User: The target is L-threonylcarbamoyladenylate synthase from Thermoplasmata.

Target sequence: MVKLDFYRAIDALKNGNIIVYPTDTLYGLGADIYNDDAVRKVFIIKNRSFDNPLSVAVSNIDEIDKIAFLNEKSRGLAEAFLPGGLTIILKKRNVISDVVTAGLNKVAVRIPDNKVALELLSRFGPLTATSANIHGKKTPFIIKDILMQFKKDDISEYLDIGKICGKPSTIVDASGENIKIVRLGVVSEKDILDAI

Starting nanobody, numbered sequentially along the chain: QVQLQESGGGLVQAGGSLRVSCAASGRTSDISIMAWFRQAPGKEREFLAAMFSSGSPFYGDSVRGRFTISRDYAKNSVDLQLDGLRPEDTAVYYCAARLYDSEDYFDPREYYWGQGTQVTVSS

Backbone model:
């Protein structure tokens, strides 16, 4: 395991800059969700439309409750599958900026099953969670290829743990009374239904 | 329903300025985004700037530094100040609004559109 420089990554985040960090699925672009200028920079460097919301990564379930509303069903899903391959869409709290959620009253949240990501999130706080690629291009599996895809100054720091090529997360919408499966991935429909 | 009315277009010489305005009526309390686009003849519609209901702006790359989006709370309007105009800025300028998502996180972006206002920049 290459020695990782959390101090440089955290310093970059505090200055409103973007980092690349590992997750259980792919490398992600991280920005401080409480810094709208940093979040706008994520949209710009990805060439992502302003109306496509970003997901948010947090370190634990208590941190979800600070940014979104959990009920009995969604808490049960979080306890059963997080950290892991589940992304949960929840009603957002007012602390979450419209820039992150593209003006929606919901937010997609995850707790990545990756020790480096969890350490970073625990020490710094919530981050944007979007794949490290420019819109329309394949997400690279290694840092070298991410460096080639982005402009020199787009990304301030990289937490490199080698190749990441994980399976995509399952996405559920738990913001209403009923659970809706938006995308099947690592977590099966049966396991979701059994956990409700 | 939301109805959008643009105003403020016209003819201006290169280097000049115009202010285009978009007034919204109807279900205005549910609006999550008010945005400006433009479409030049033979080109696709281009995003210029957006104003989220929180008051946060978002600018497209091509107009950063030249155009400024602002909200007029008294008129319930979103204005776009067009500075340093060039002949290539000649287009129909459209206002668009999107309401809060009600049911589907990945729902297609349903925008209400104004009729557009013509901006013509002479050399």
């Amino acid at each position: 395991m290459v020695k990782l420089d959390f101090y440089r990554a955290i310093d970059a985040l505090k200055n409103g800059n973007i980092i690349v960090y590992p997750t259980d699925t792919l490398y992600g672009l991280g920005a401080d969700i409480y810094n709208d200028d940093a979040v706008r920079k994520v949209f710009i460097i990805k060439n992502r439309s302003f109306d496509n919301p970003l997901s948010v990564a947090v370190s634990n379930i208590d941190e979800i409750d600070k940014i979104a509303f959990l009920n009995e069903k969604s808490r049960g899903l979080a306890e059963a599958f997080l950290p892991g391959g589940l992304t949960i869409i929840l009603k957002k709290r007012n602390v979450i900026s419209d820039v992150v959620t593209a003006g929606l009253n919901k937010v997609a949240v995850r707790i990545p099953d990756n020790k480096v990501a969890l350490e970073l999130l625990s020490r710094f706080g919530p981050l944007t969670a979007t794949s490290a690629n420019i819109h329309g291009k394949k997400t690279p599996f290694i840092i070298k290829d991410i460096l080639m895809q982005f402009k020199k100054d787009d990304i301030s720091e990289y937490l490199d743990i080698g190749k990441i090529c994980g399976k995509p997360s399952t996405i559920v919408d738990a913001s209403g009374e009923n659970i809706k499966i938006v995308r099947l991935g690592v977590v099966s429909e049966k396991d979701i239904l059994d956990a409700i | 329903q939301v109805q959008l009315q643009e105003s403020g277009g016209g003819l201006v010489q290169a280097g000049g300025s115009l202010r285009v305005s978009c007034a919204a009526s109807g279900r205005t309390s549910d609006i999550s985004i008010m945005a400006w686009f433009r479409q030049a003849p033979g080109k696709e519609r281009e995003f210029l700037a957006a104003m989220f209901s929180s008051g946060s702006p978002f600018y497209g790359d091509s107009v950063r530094g030249r155009f400024t989006i602002s909200r007029d709370y008294a008129k319930n309007s979103v204005d776009l100040q067009l500075d340093g105009l060039r002949p290539e800025d000649t287009a129909v300028y459209y206002c668009a609004a999107r309401l809060y998502d009600s049911e589907d996180y990945f729902d297609p972006r349903e925008y209400y559109w104004g009729q557009g206002t013509q901006v013509t920049v002479s050399s």

All structures and binding effects discussed here are computed, not measured. What do F52I and F58L do together?

Reply: They are predicted to destabilize the complex severely. In the parent, the binder's CDR2 residue F52 lies against target D98, V99, A102 and G103, while F58 meets target R40, F43 and F50. The variant has no reliable pose. Smaller aliphatic side chains may fill these surfaces poorly, though neither substitution can be blamed individually.

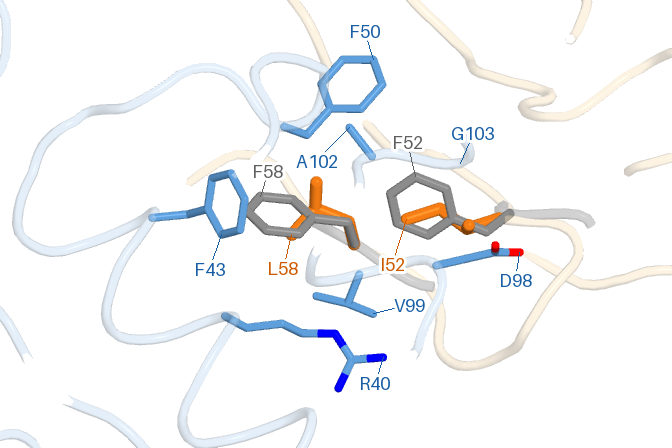
F52I and F58L are overlaid on the parent's pose near target R40, F43, F50, D98 and V99, with old side chains gray, new ones orange and target residues blue. Each close-up shows one of several predicted models, with close polar atoms joined by dashes; the text counts only contacts that most of the models share.

User: What about S53L with Y105W?

Reply: The predicted effect is strongly negative. The binder's S53 hydrogen-bonds to target D98, and Y105 in CDR3 nestles among target P53, I89, L104, K106 and A108. Leucine has no hydroxyl to offer and tryptophan may be too bulky, but without a dependable pose both explanations are tentative.

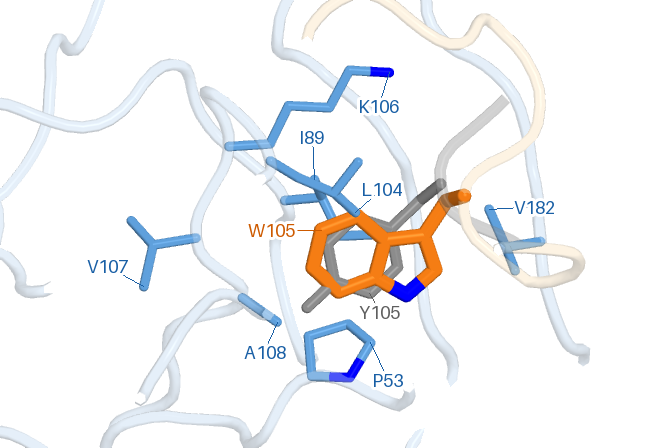
Y105W is shown with target P53, I89, L104, K106 and A108.

User: And Y105W paired with F52R?

Reply: This pair is also predicted to destabilize the complex greatly, and its placement is uncertain. Besides enlarging binder residue 105, it puts a charge where F52 covers the largely nonpolar target V99, A102 and G103. Tryptophan is common to both variants, but its own effect is not isolated.

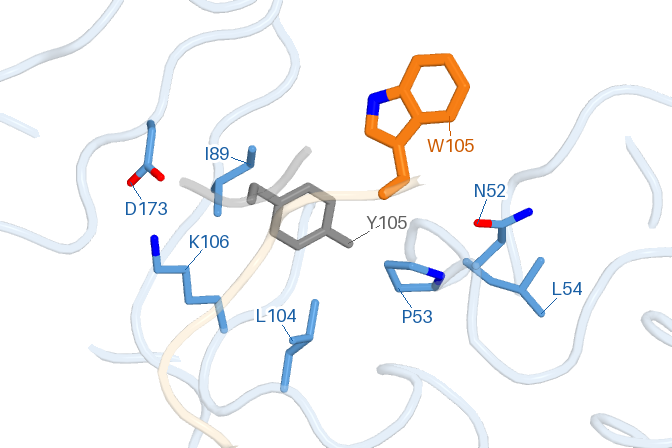
Y105W is overlaid on the parent's pose near target P53, L54, I89, L104 and K106.

User: How does P57T fare?

Reply: The predicted effect is neutral, so the parent stays. This CDR2 residue hydrogen-bonds to target R40 through its backbone, which threonine does just as proline does. Binder F58 picks up target V99, and binder Y100 bonds to the backbone of target N105, without a net benefit.

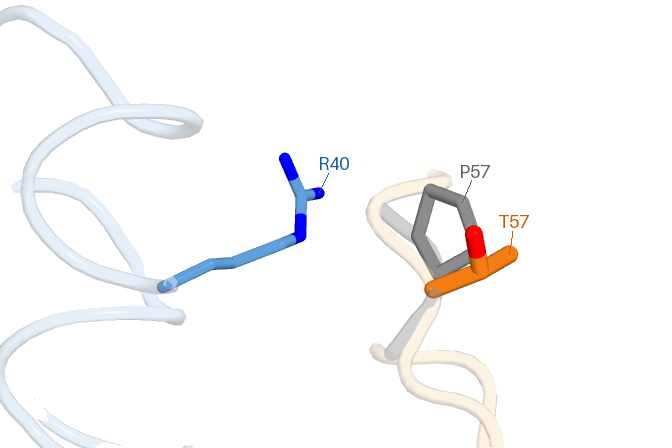
P57T is shown beside target R40.

User: What does S54T do?

Reply: It is predicted to destabilize the complex. The binder's S54 hydrogen-bonds to target D98 through both backbone and side chain. Threonine keeps the side-chain bond but loses the backbone one, and neighboring S53 loses its bond to D98 too. Branching so near the backbone probably disturbs this CDR2 turn.

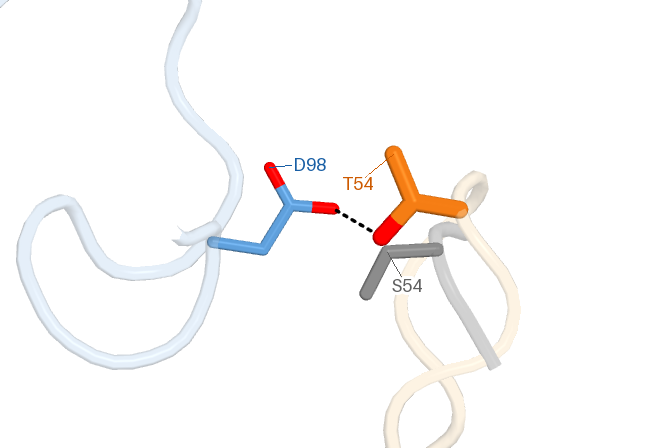
S54T is shown beside target D98.

User: What happens with F52Y?

Reply: Predicted stability is about the same, and F52 is retained. Tyrosine preserves the ring's contacts with target D98, V99, A102 and G103 and adds a hydrogen bond to the backbone of target F50. That bond may only repay the cost of taking the hydroxyl out of water.

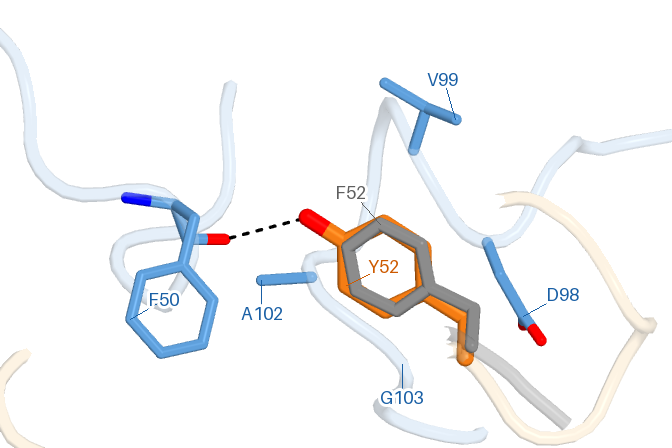
F52Y is shown with target F50, D98, V99, A102 and G103.

User: And S32G?

Reply: It is predicted to stabilize the complex, and this variant becomes the parent. In CDR1, serine rests against target G103, whereas glycine only grazes it. Meanwhile binder I33 reaches target A102, and binder Y100 forms a backbone-to-backbone hydrogen bond with target N105. Removing the side chain may let the neighboring residues settle closer.

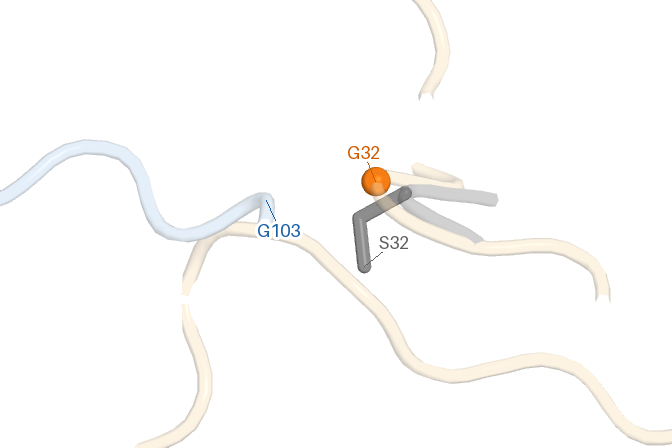
S32G is shown beside target G103.

User: What is the effect of A35Y?

Reply: The predicted effect is large and negative. The binder's A35, at the end of CDR1, touches target F50, a ring also surrounded by binder I33, F37, F47, A50 and F58. With tyrosine, no trustworthy pose emerges. It probably takes up the room that the target's ring needs.

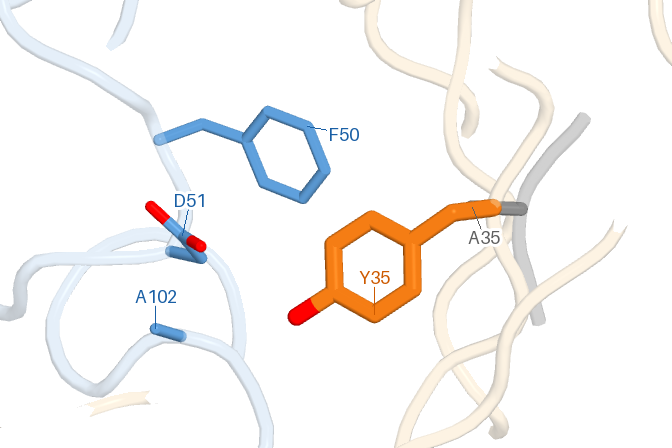
A35Y is shown with target F50, D51 and A102.

User: How about Y105F plus Y111I?

Reply: Together they are predicted to destabilize the complex sharply, leaving the binding mode unresolved. In the parent, binder Y105 hydrogen-bonds to the backbone of target A108, and binder Y111 to target D51. Both hydroxyls disappear, suggesting that at least one of these CDR3 bonds, or the ring at 111, matters.

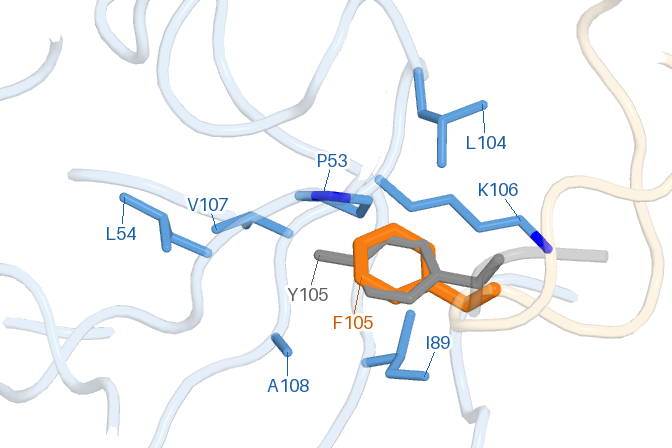
Y105F is shown with target P53, L54, I89, L104 and A108.

User: What does L99F change?

Reply: Essentially nothing in predicted stability, so L99 stays. Leucine and phenylalanine at this CDR3 position both merely brush target L104, and the larger side chain finds no additional surface to cover.

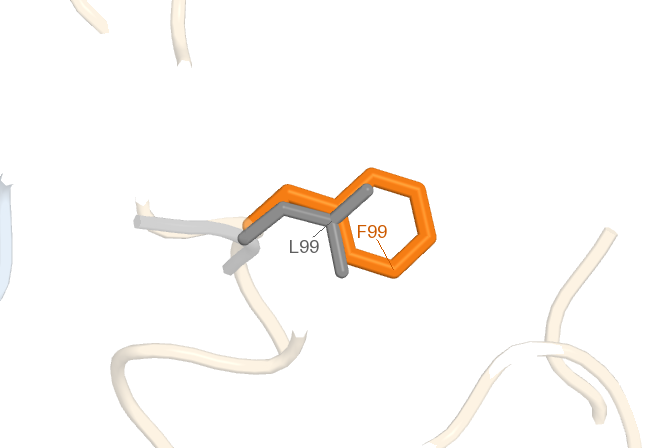
L99F is shown with no target residue near enough to draw.

User: And R98Y with Y100M?

Reply: The predicted effect is heavily negative. The binder's R98 hydrogen-bonds to the backbones of target D51 and A102 and touches L104, while Y100 lies against target L104 and N105. The variant cannot be placed with confidence. Tyrosine is unlikely to reproduce arginine's bridging bonds, although Y100M may also contribute.

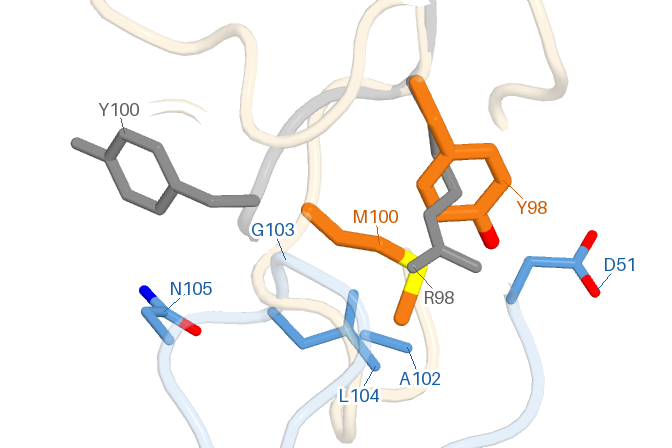
R98Y and Y100M are overlaid on the parent's pose near target D51, A102, L104 and N105.

User: What about R109K?

Reply: This substitution is predicted to stabilize the complex and is carried forward. Neither arginine nor lysine at this CDR3 position makes lasting contact with the target. Binder Y105 gains a hydrogen bond to the backbone of target L54, so a shift in the loop is plausible, but the contacts offer no direct explanation.

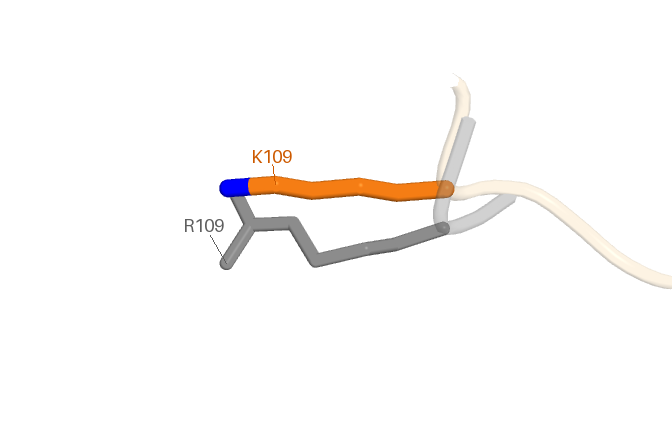
R109K is shown with no target residue within drawing range.

User: How does G32R fare?

Reply: It is predicted to destabilize the complex considerably. Where glycine hardly meets target G103, arginine contacts G103 and L104 and hydrogen-bonds to the backbone of target A102. Binder R98 also gains a salt bridge with target D51, and binder F52 reaches target F50. However, binder I33 loses target A102, and binder A35 and F37 lose target F50. The long side chain seems to buy new contacts by loosening the hydrophobic center.

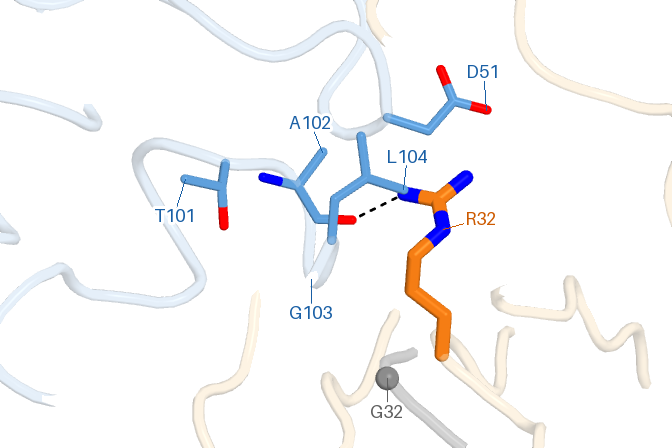
G32R is shown with target D51, A102, G103 and L104.

User: What happens with Y100Q?

Reply: The predicted effect is positive, making this the new parent. Glutamine gives up tyrosine's contacts with target G103 and L104 but still touches target N105 and keeps the backbone-to-backbone bond to it. Binder S53 gains a backbone hydrogen bond to target D98, while binder F106 loses target I89. The ring appears dispensable, though these exchanges do not clearly explain the gain.

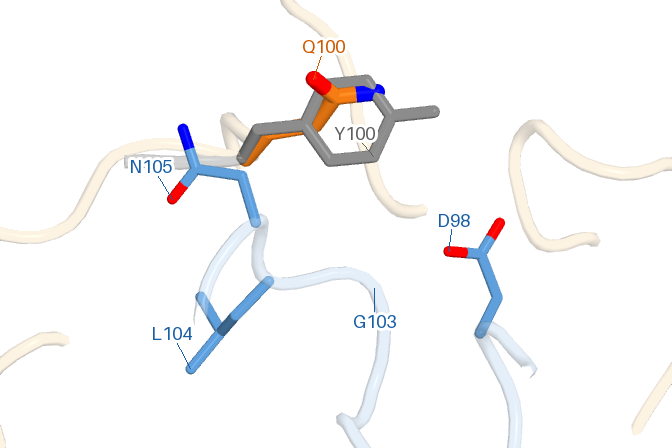
Y100Q is shown with target D98, G103, L104 and N105.

User: And S54D?

Reply: It is predicted to destabilize the complex severely. The parent's S54 hydrogen-bonds to target D98, and aspartate would replace its hydroxyl with a like charge. Repulsion could contribute, but the variant yields no credible pose in which to check.

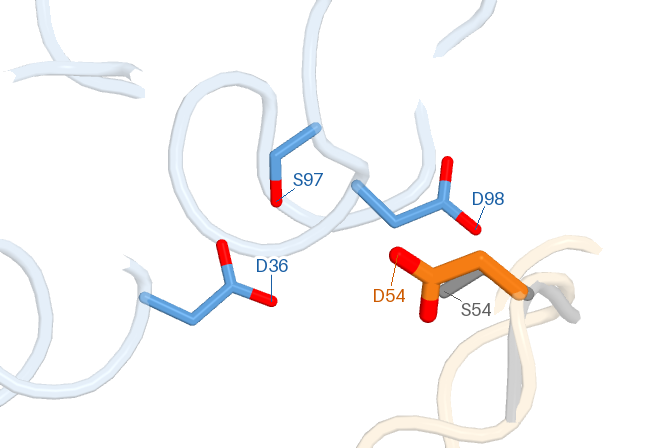
S54D is overlaid on the parent's pose near target D36, S97 and D98.

User: What about S54D together with E103K?

Reply: The pair is predicted to stabilize the complex, and both substitutions enter the parent. Binder D54 keeps serine's backbone bond to target D98 and also bonds to that residue's backbone, although the two negative charges sit close. In CDR3, residue 103 only skims target K180 as either glutamate or lysine, while binder D101 gains a salt bridge with target K106.

Aspartate is therefore tolerated in this setting. Lysine may offset the added negative charge or free D101 to pair with the target, but the contacts do not settle why the outcome reverses. E103K is not tested alone, so whether D54 itself helps is unknown.

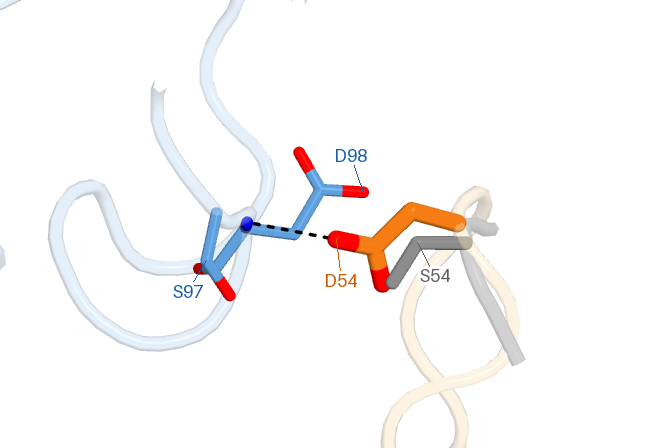
S54D is shown with target S97 and D98.

User: What does F52Y do in this parent?

Reply: Its predicted effect is again neutral, and F52 remains. Tyrosine bonds to the backbone of target F50 and keeps target D98, V99 and A102, but loses G103. Binder R98 gains contact with target L104. Either aromatic ring seems to serve here.

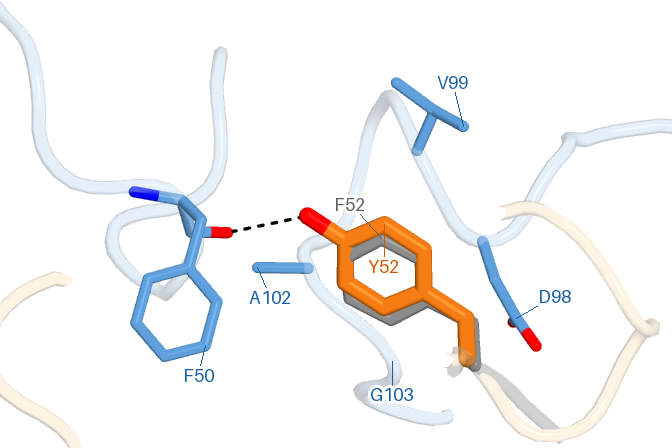
F52Y is shown with target F50, D98, V99, A102 and G103.

User: Which design comes out best overall?

Reply: The one carrying S32G, S54D, Y100Q, E103K and R109K. It is predicted to form a much more stable complex than the starting nanobody, with a confidently modelled interface.

Its sequence is: QVQLQESGGGLVQAGGSLRVSCAASGRTSDIGIMAWFRQAPGKEREFLAAMFSDGSPFYGDSVRGRFTISRDYAKNSVDLQLDGLRPEDTAVYYCAARLQDSKDYFDPKEYYWGQGTQVTVSS

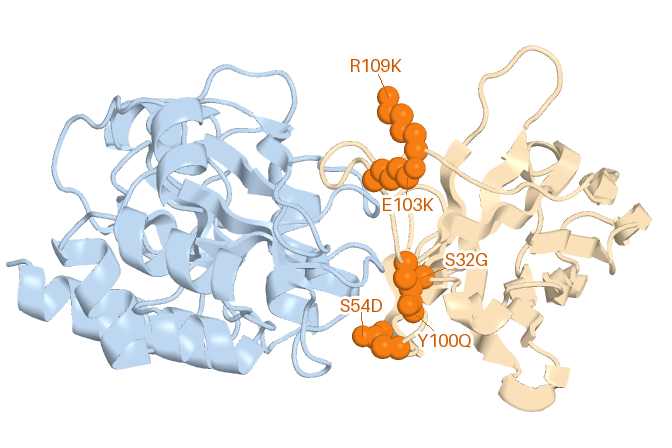
The final complex shows the target in pale blue, the binder in pale orange and the changed side chains as orange spheres.

User: What does this target want from a binder?

Reply: The predictions favor a hydrophobic cradle for target F50, built from binder I33, F37, F47 and F58, with small A35 and A50 leaving room. They also favor phenylalanine or tyrosine at binder position 52, over target V99 and A102, and glycine at 32, next to target G103. Around these, binder residues 53 and 54 hydrogen-bond to target D98, S56 to target D36, and the backbone of 57 to target R40.

In CDR3, the favored design keeps Y105 among target P53, I89 and L104, bonded to the backbones of L54 and A108, with binder F106 against target I171. Binder R98 bridges the backbones of target D51 and A102, and binder Y111 bonds to D51. The evidence for keeping F58, R98, Y105 and Y111 comes from paired substitutions, so their individual importance is uncertain. Glutamine at binder 100, pairing with target N105 through its backbone, is preferred to tyrosine, and lysine at 109 to arginine.

The predictions argue against bulk at binder positions 32 and 35, threonine at 54, and aspartate at 54 without E103K. Extra contacts are not enough for a predicted gain, especially when the cradle around target F50 loosens to make them.